# Design review: a minibinder against shikimate kinase

A methionine in a glycine-rich loop marks this site on a Microbacteriaceae shikimate kinase, amid hydrophobic patches and several arginines. The starting binder has 63 residues and contacts the site through two helices. Every structure and binding outcome here comes from computation, not from experiment.

Target sequence: MTSPADGVGAVVLVGPMGAGKTSIGRRVARALALPFTDTDAEIVRAHGPIADIFVRDGEERFRALERDAVRTAVERPGVVALGGGAVLAPETRALLRAHRVVLLDVDETAIAHRIRGQKRPLLNGGTDPVAEWKRIRDARAPLYAEVADAVFDTSRGPTQGAVDRIVAWVRGEGPADHEPSARTARTEEDT

Starting binder: MEFTESSYDFFFEKIFDLEDEIIELENSPDEEERREMLPEAIKELDAFSRVFFKFARQYRKKR

The two are predicted to dock like this:
Amino acid sequence: MTSPADGVGAVVLVGPMGAGKTSIGRRVARALALPFTDTDAEIVRAHGPIADIFVRDGEERFRALERDAVRTAVERPGVVALGGGAVLAPETRALLRAHRVVLLDVDETAIAHRIRGQKRPLLNGGTDPVAEWKRIRDARAPLYAEVADAVFDTSRGPTQGAVDRIVAWVRGEGPADHEPSARTARTEEDT
Amino acid sequence: MEFTESSYDFFFEKIFDLEDEIIELENSPDEEERREMLPEAIKELDAFSRVFFKFARQYRKKR
Repeated sequence: MTSPADGVGAVVLVGPMGAGKTSIGRRVARALALPFTDTDAEIVRAHGPIADIFVRDGEERFRALERDAVRTAVERPGVVALGGGAVLAPETRALLRAHRVVLLDVDETAIAHRIRGQKRPLLNGGTDPVAEWKRIRDARAPLYAEVADAVFDTSRGPTQGAVDRIVAWVRGEGPADHEPSARTARTEEDT
Repeated sequence: MEFTESSYDFFFEKIFDLEDEIIELENSPDEEERREMLPEAIKELDAFSRVFFKFARQYRKKR
């Protein structure tokens, strides 16, 4: 027989593209001896390439699969990395309130430095990828702030440093890097 | 089929993260991780690339 606490929920990682959700999440899960789920990878495993889903069935079909993948992944203890757009769904944001949500944040300077030092042939053609990154991140920032219980900055330093701080926080042994900006002013969503 | 701002953002973000993941995996000292994960990431990026290249030009022209 087990105690009422045996249904402890997941630790969910959210944040903008480039924040390291998958790599950090995998390492956090390993350190906590918990399963790791990347919801995009789960969709690919179950339904095939996401690009093909989008072309065949449209964005709304992908978003439905995404909502279902998040719901399934958080039903068990584990570390779950969400795609950057998963928080667009009000149903997902409501679901996340029942779980520990870690926002991985990264600043524009770190993204710019990373892009300039790397090969990114698809994103460098004729546009400013840092500007596009910022536009998308800024549009979603209020949604990340709405769901987050803790914020960790992944802009600088080795990835393992962020992993160690997140693990400490999950264990109740250390603080977050920042308080969520919307923590005390969260707005209830309609049902 | 029309390639919207939402579609553009969707593909941009997926490609961004896949390129990031591939770079991380290529530099990983864990050979088993690279062998297990890198081919799938490349396959997924290729699928996104074909669609994004075709439609991103149409979207940019309309802006």

Each candidate applies replacements to the reference, meaning the best design so far, and is judged against it.

## The patch around target Met17

The first candidate combines E5Q and F16V, and applied to the reference, the pair is predicted to be binding-neutral. Binder Phe16 lies against target Met17, Gly18, Ile111, Ile115, Leu123 and Trp133, and of these valine packs only against Met17. Binder Gln5 also gives up the salt bridge to target Arg135. The contacts do not explain why these losses cost so little.

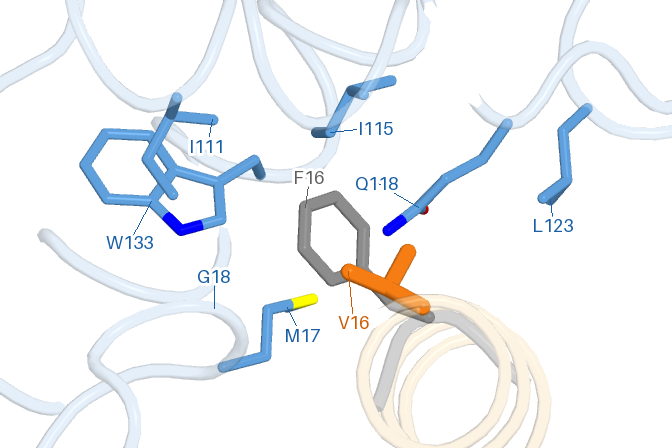
F16V, with the old side chain gray, the new one orange and target residues, including Met17, Ile115 and Trp133, blue. These views use one predicted model apiece and draw its polar contacts as dashes; the text counts only contacts that most of the models share.

Against the reference, F16L with E40Q likely ties on predicted binding. Leucine keeps hydrophobic contact with target Met17, Ile115 and Leu123, suggesting that a ring is dispensable here. Binder Glu40 only grazes target Val44, so little is lost when glutamine finds no lasting partner.

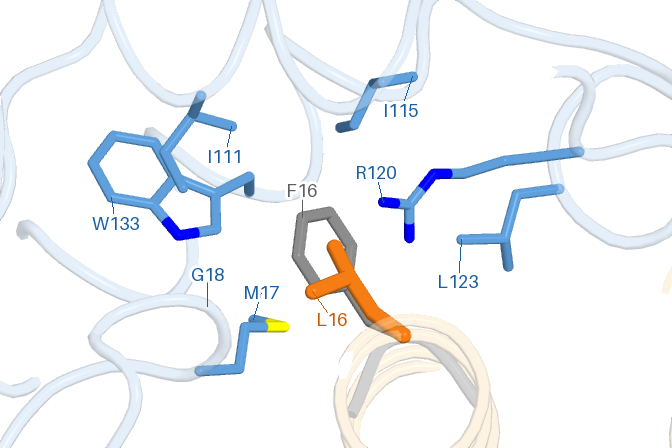
F16L among target Met17, Ile115, Leu123 and Trp133.

For F16Y with E44L, the model expects binding to hold. Tyrosine covers much the same surface as phenylalanine, losing target Trp133 and adding packing against Arg120. Binder Leu44 lets go of target Val44 and Pro49 without evident net cost. The starting design remains the reference.

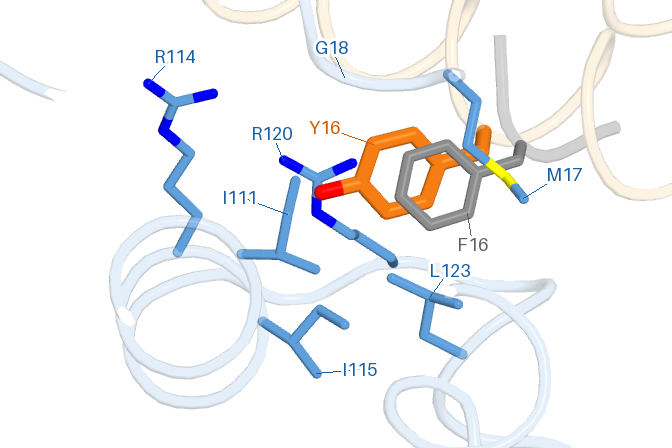
F16Y beside target Met17, Ile111, Ile115 and Arg120.

## The helical face at target Ile50 and Phe54

The predicted consequence of F11L with F48I is strengthened binding. Both aliphatic side chains keep the partners of the rings they replace: binder Leu11 meets target Phe54, and binder Ile48 meets target Ile50 and Ala51. Nearby, binder Phe10 gains contact with target Glu59, and binder Lys14 with target Ile50, while binder Asp17 loses its hold on the methionine loop. Less bulk may let the helices settle better against this face, though neither replacement can be credited alone. Both carry forward into the new reference.

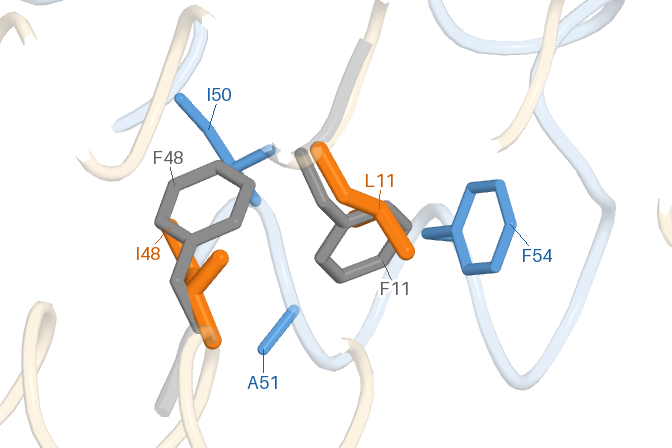
F11L and F48I against target Ile50, Ala51 and Phe54.

## Target Met17 and the neighboring loops

Applied to this reference, F12Y with F16W is binding-neutral in the model. Binder Tyr12 loses target Leu122 and Pro129, while the larger binder Trp16 reaches Pro129 and exchanges Leu122 for Leu123. Packing appears to be redistributed without being improved, and neither replacement is kept.

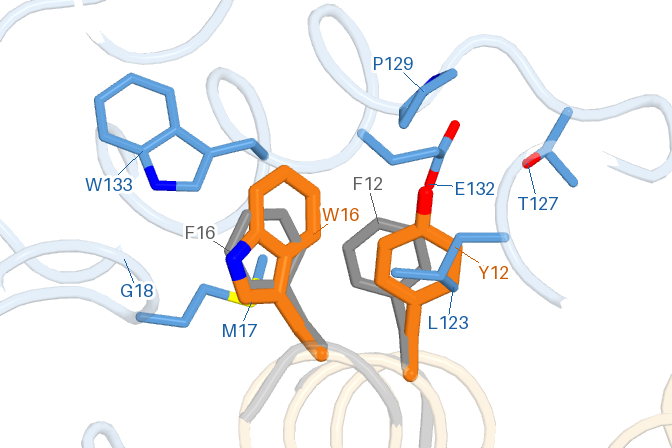
F12Y and F16W near target Met17, Pro129, Glu132 and Trp133.

Against the reference, E13D with D20S is expected to tie on binding. Binder Asp13, shorter than glutamate, loses the hydrogen bond to the backbone of target Gly84 but retains the salt bridge to target Arg140. Binder Ser20 drops the salt bridge to target Arg120. Neither lost interaction seems essential in this combination.

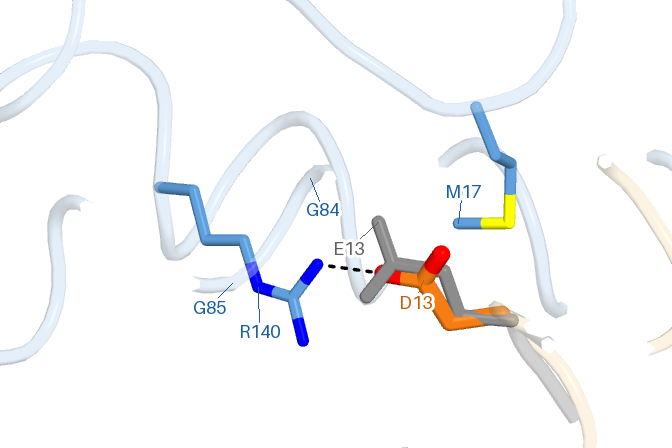
E13D beside target Met17, Gly84 and Arg140.

## The surface around target Glu59

For S7N with E44D, the model expects binding to rise. Binder Ser7 rests against target Phe54 and bonds to target Glu59 through its backbone; asparagine keeps both interactions and adds a side-chain hydrogen bond to Glu59. Binder Asp44 loses glutamate's hydrogen bond to the backbone of target Ile50 and only brushes Pro49. An amide is a plausible partner for a carboxylate, but its contribution cannot be separated from that of the shortened acid. Both replacements enter the reference.

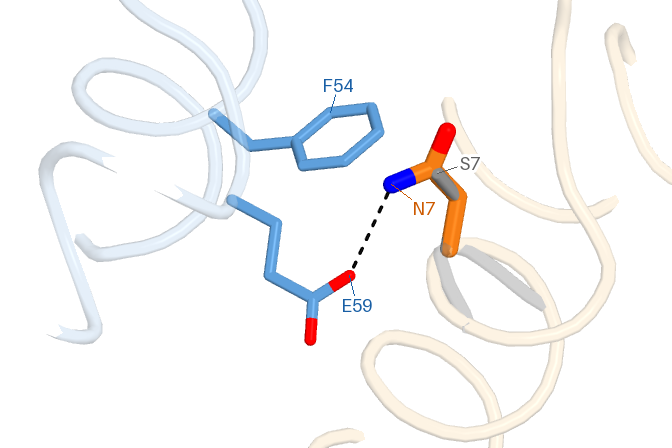
S7N next to target Phe54 and Glu59.

The computed consequence of F10G with R60Q is greatly weakened binding. Binder Phe10 nestles among target Ile50, Phe54, Glu59, Phe62 and Arg63, and glycine leaves that space essentially empty. Binder Gln60 loses arginine's hydrogen bond to the backbone of target Gly125, and binder Asn7 loses its side-chain bond to target Glu59. Lost hydrophobic packing is a likely contributor. The reference stands.

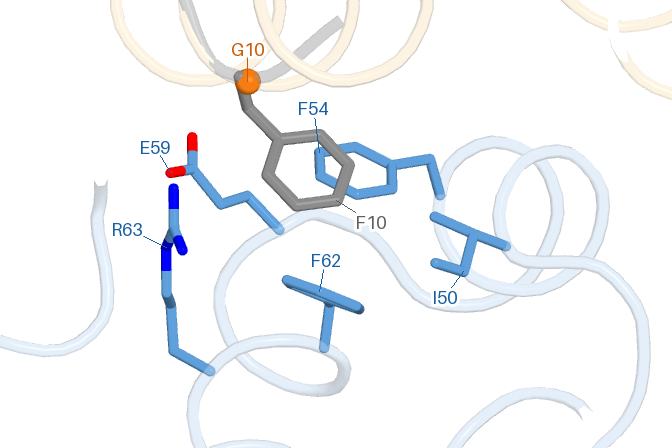
F10G among target Ile50, Phe54, Glu59, Phe62 and Arg63.

## Target Ile136 and Arg140

Applied to the reference, E13D with I23D is modelled as binding-neutral. Binder Asp13 again gives up target Gly84 while keeping Met17 and the Arg140 salt bridge, which suggests that charge matters more than reach. Binder Asp23 stays against target Gln118 but loses isoleucine's contact with Arg120.

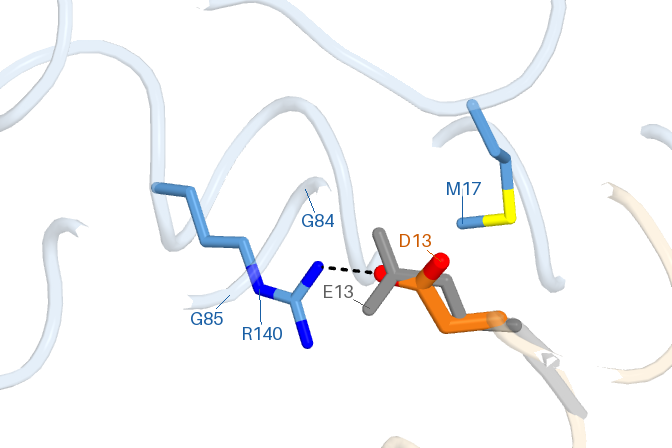
E13D with target Met17, Gly84, Gly85 and Arg140.

Against the reference, F12R with L45I likely loses heavily on predicted binding. The model cannot place this candidate reliably, so its contacts are unknown. In the reference, binder Phe12 lies against target Met17, Pro129, Glu132 and Ile136, whereas binder Leu45 only skims target Pro121. A charged group may be poorly accommodated on the largely nonpolar surface beneath that ring.

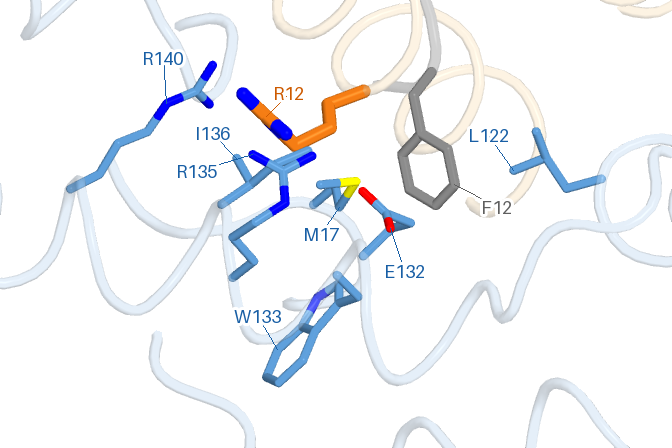
F12R laid onto the reference's pose, near target Met17, Glu132, Trp133 and Ile136.

## From target Phe54 across to Arg140

For F10H with L45M, the model expects binding to fall sharply. Binder His10 keeps target Phe54 and Glu59 but loses Ile50, Phe62 and Arg63, and binder Asn7 no longer hydrogen bonds to Glu59. New packing of binder Met45 against target Leu122 does not rescue the candidate. A smaller, more polar ring seems a poor match for this pocket.

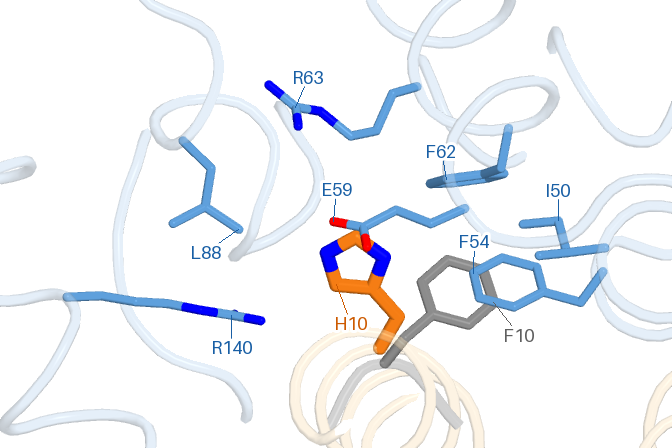
F10H among target Ile50, Phe54, Glu59 and Phe62.

The expected consequence of S6L with E13K is much weaker binding. Binder Lys13 still reaches target Met17 and Gly84, but it loses the backbone hydrogen bond and puts a positive charge beside target Arg140, where glutamate forms a salt bridge. Since aspartate is tolerated, charge reversal is a plausible cause. Binder Leu6 also forfeits serine's hydrogen bond to target Glu59, which may share the blame.

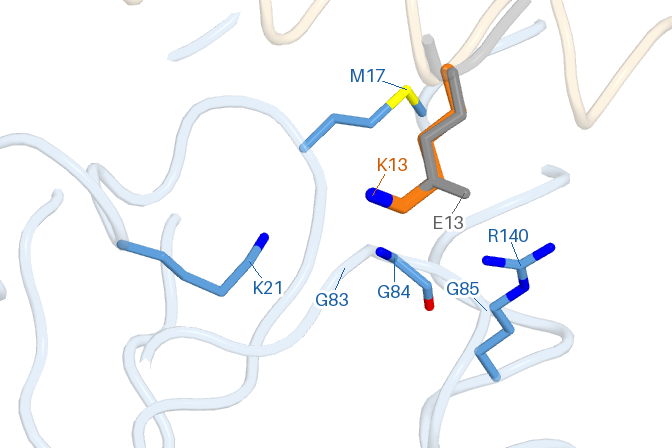
E13K near target Met17, Lys21, Gly84 and Arg140.

Applied to the reference, F10Y with D20W strongly disfavors binding in the model. Binder Tyr10 retains target Ile50, Phe54 and Phe62 but loses Glu59 and Arg63, and binder Lys14 comes away from target Ile50 and Phe62. Binder Trp20 trades the salt bridge with target Arg120 for packing against Arg114. Serine is tolerated at binder position 20, so the lost charge alone is an unlikely explanation; the tyrosine hydroxyl, the tryptophan's bulk or both may disturb the fit.

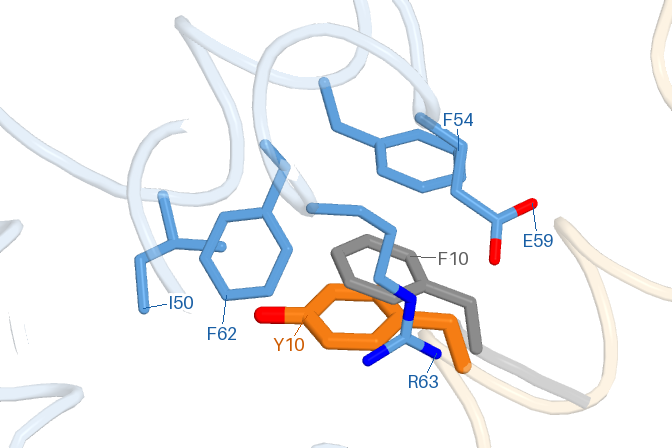
F10Y surrounded by target Ile50, Phe54, Phe62 and Arg63.

Against the reference, D9E with F10A is predicted to lose on binding by a wide margin. Binder Glu9 preserves the salt bridge to target Arg135 and the contact with Ile136. Binder Ala10 falls short of target Ile50, Phe62 and Arg63, making the missing ring the likelier cause.

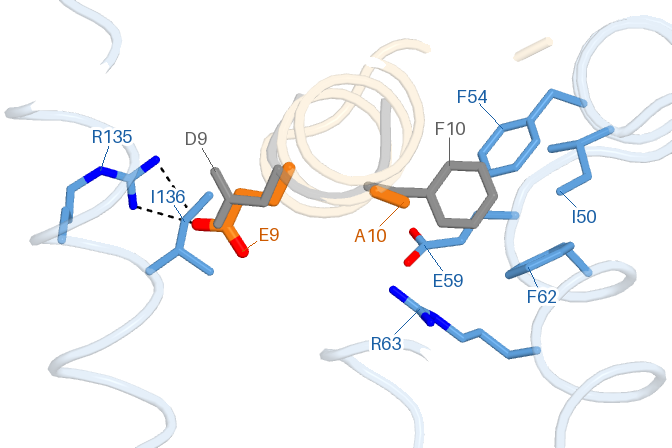
D9E and F10A with target Phe54, Phe62, Arg135 and Ile136.

For F10V with F12I, the model expects binding to fall steeply. Binder Val10 touches target Phe54, Glu59 and Phe62 but misses Ile50 and Arg63, and binder Asn7 again loses its hydrogen bonds to Glu59. Binder Ile12 exchanges target Pro129 for Leu122. Both replacements are nonpolar, so hydrophobicity without the matching size and shape appears insufficient.

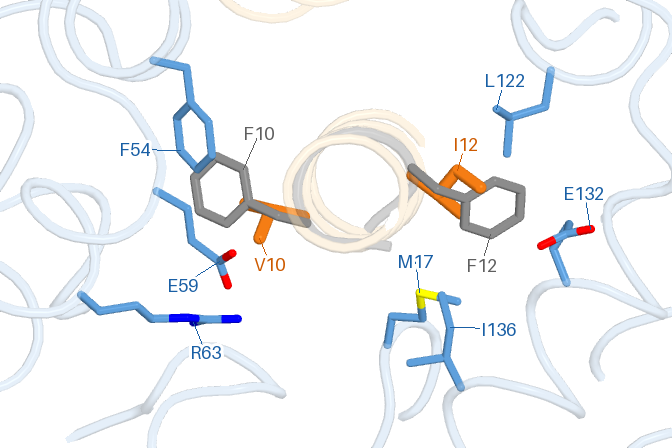
F10V and F12I near target Met17, Phe54, Glu59 and Ile136.

## Target Gln118 to Leu122

The modelled consequence of N7G with E19R is preserved binding. Binder Gly7 makes only faint contact with target Phe54 and Glu59. Binder Arg19 loses the salt bridge to target Arg120 and the bond to the Leu122 backbone, but hydrogen bonds to target Gln118 and the Arg120 backbone, while binder Glu26 takes up a salt bridge with Arg120. These gains may offset the losses, or the asparagine may matter less than its contacts suggest. The reference is unchanged.

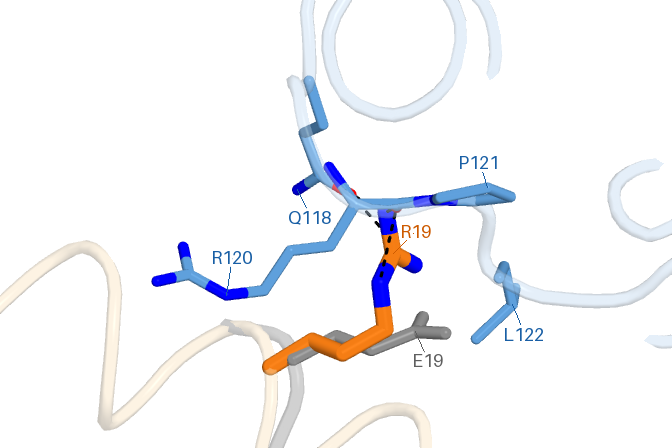
E19R beside target Gln118, Arg120, Pro121 and Leu122.

Applied to the reference, I15V with I23D is computed to be binding-neutral. Binder Val15 still reaches target Leu122, while binder Asp23 has only glancing contact with target Gln118 and Arg120. This second tie involving I23D suggests that isoleucine's packing there contributes little.

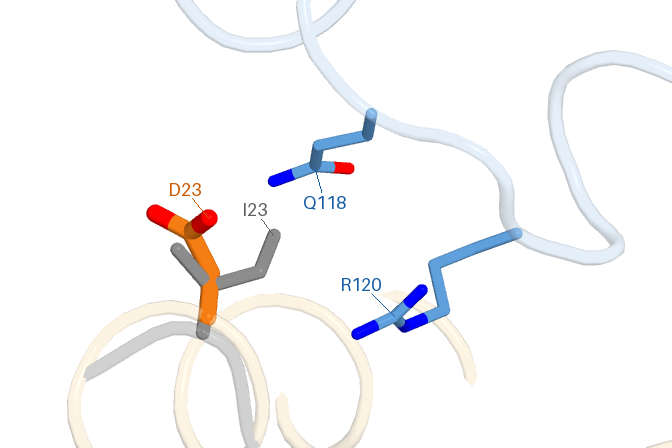
I23D near target Gln118 and Arg120.

## Polar contacts at target Glu59 and Ser23

Against the reference, S6Y with E24N likely loses on predicted binding. Binder Tyr6 hardly meets target Glu59, to which serine donates a hydrogen bond. Binder position 24 only grazes target Ser23 with either side chain, so the lost bond is the more plausible cause, consistent with the S6L candidate.

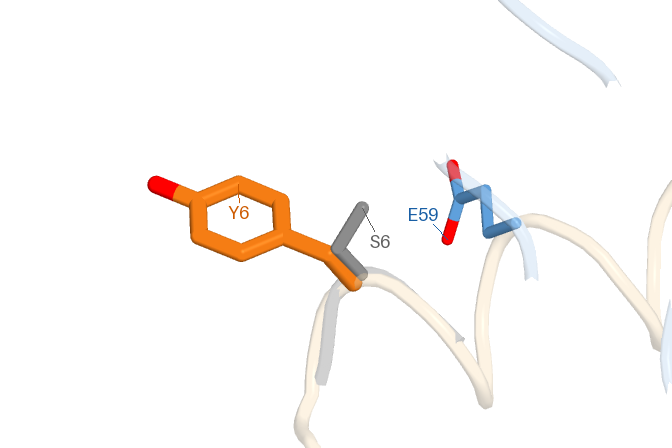
S6Y next to target Glu59.

## What the site asks of a binder

The best design overall carries S7N, F11L, E44D and F48I, and is predicted to bind far better than the start, with a confidently modelled interface.

Final binder: MEFTESNYDFLFEKIFDLEDEIIELENSPDEEERREMLPEAIKDLDAISRVFFKFARQYRKKR

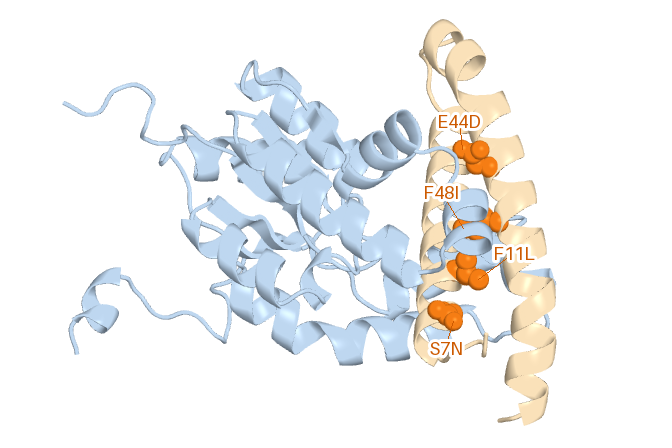
The whole final complex, with the target pale blue, the binder pale orange and the side chains that differ from the start as orange spheres.

The predictions favor an interface carried by the binder's first helix, although paired replacements make every single-position preference an inference. The most consistent is for phenylalanine at binder position 10, set among target Ile50, Phe54, Glu59, Phe62 and Arg63. They also favor an acid of either length at position 13 facing target Arg140, phenylalanine or tyrosine at position 12 against target Met17 and Ile136, and serine at position 6 bonding to target Glu59. Binder Leu11 with Ile48 is preferred to phenylalanine at both positions, and binder Asn7 with Asp44 to the original serine and glutamate.

Binder position 16 accepts hydrophobic side chains from valine to tryptophan, and positions 15, 19 and 23 show some latitude. The predictions argue against shrinking the ring at binder position 10 or making it more polar, against bulky side chains at position 6, and against positive charge at positions 12 and 13.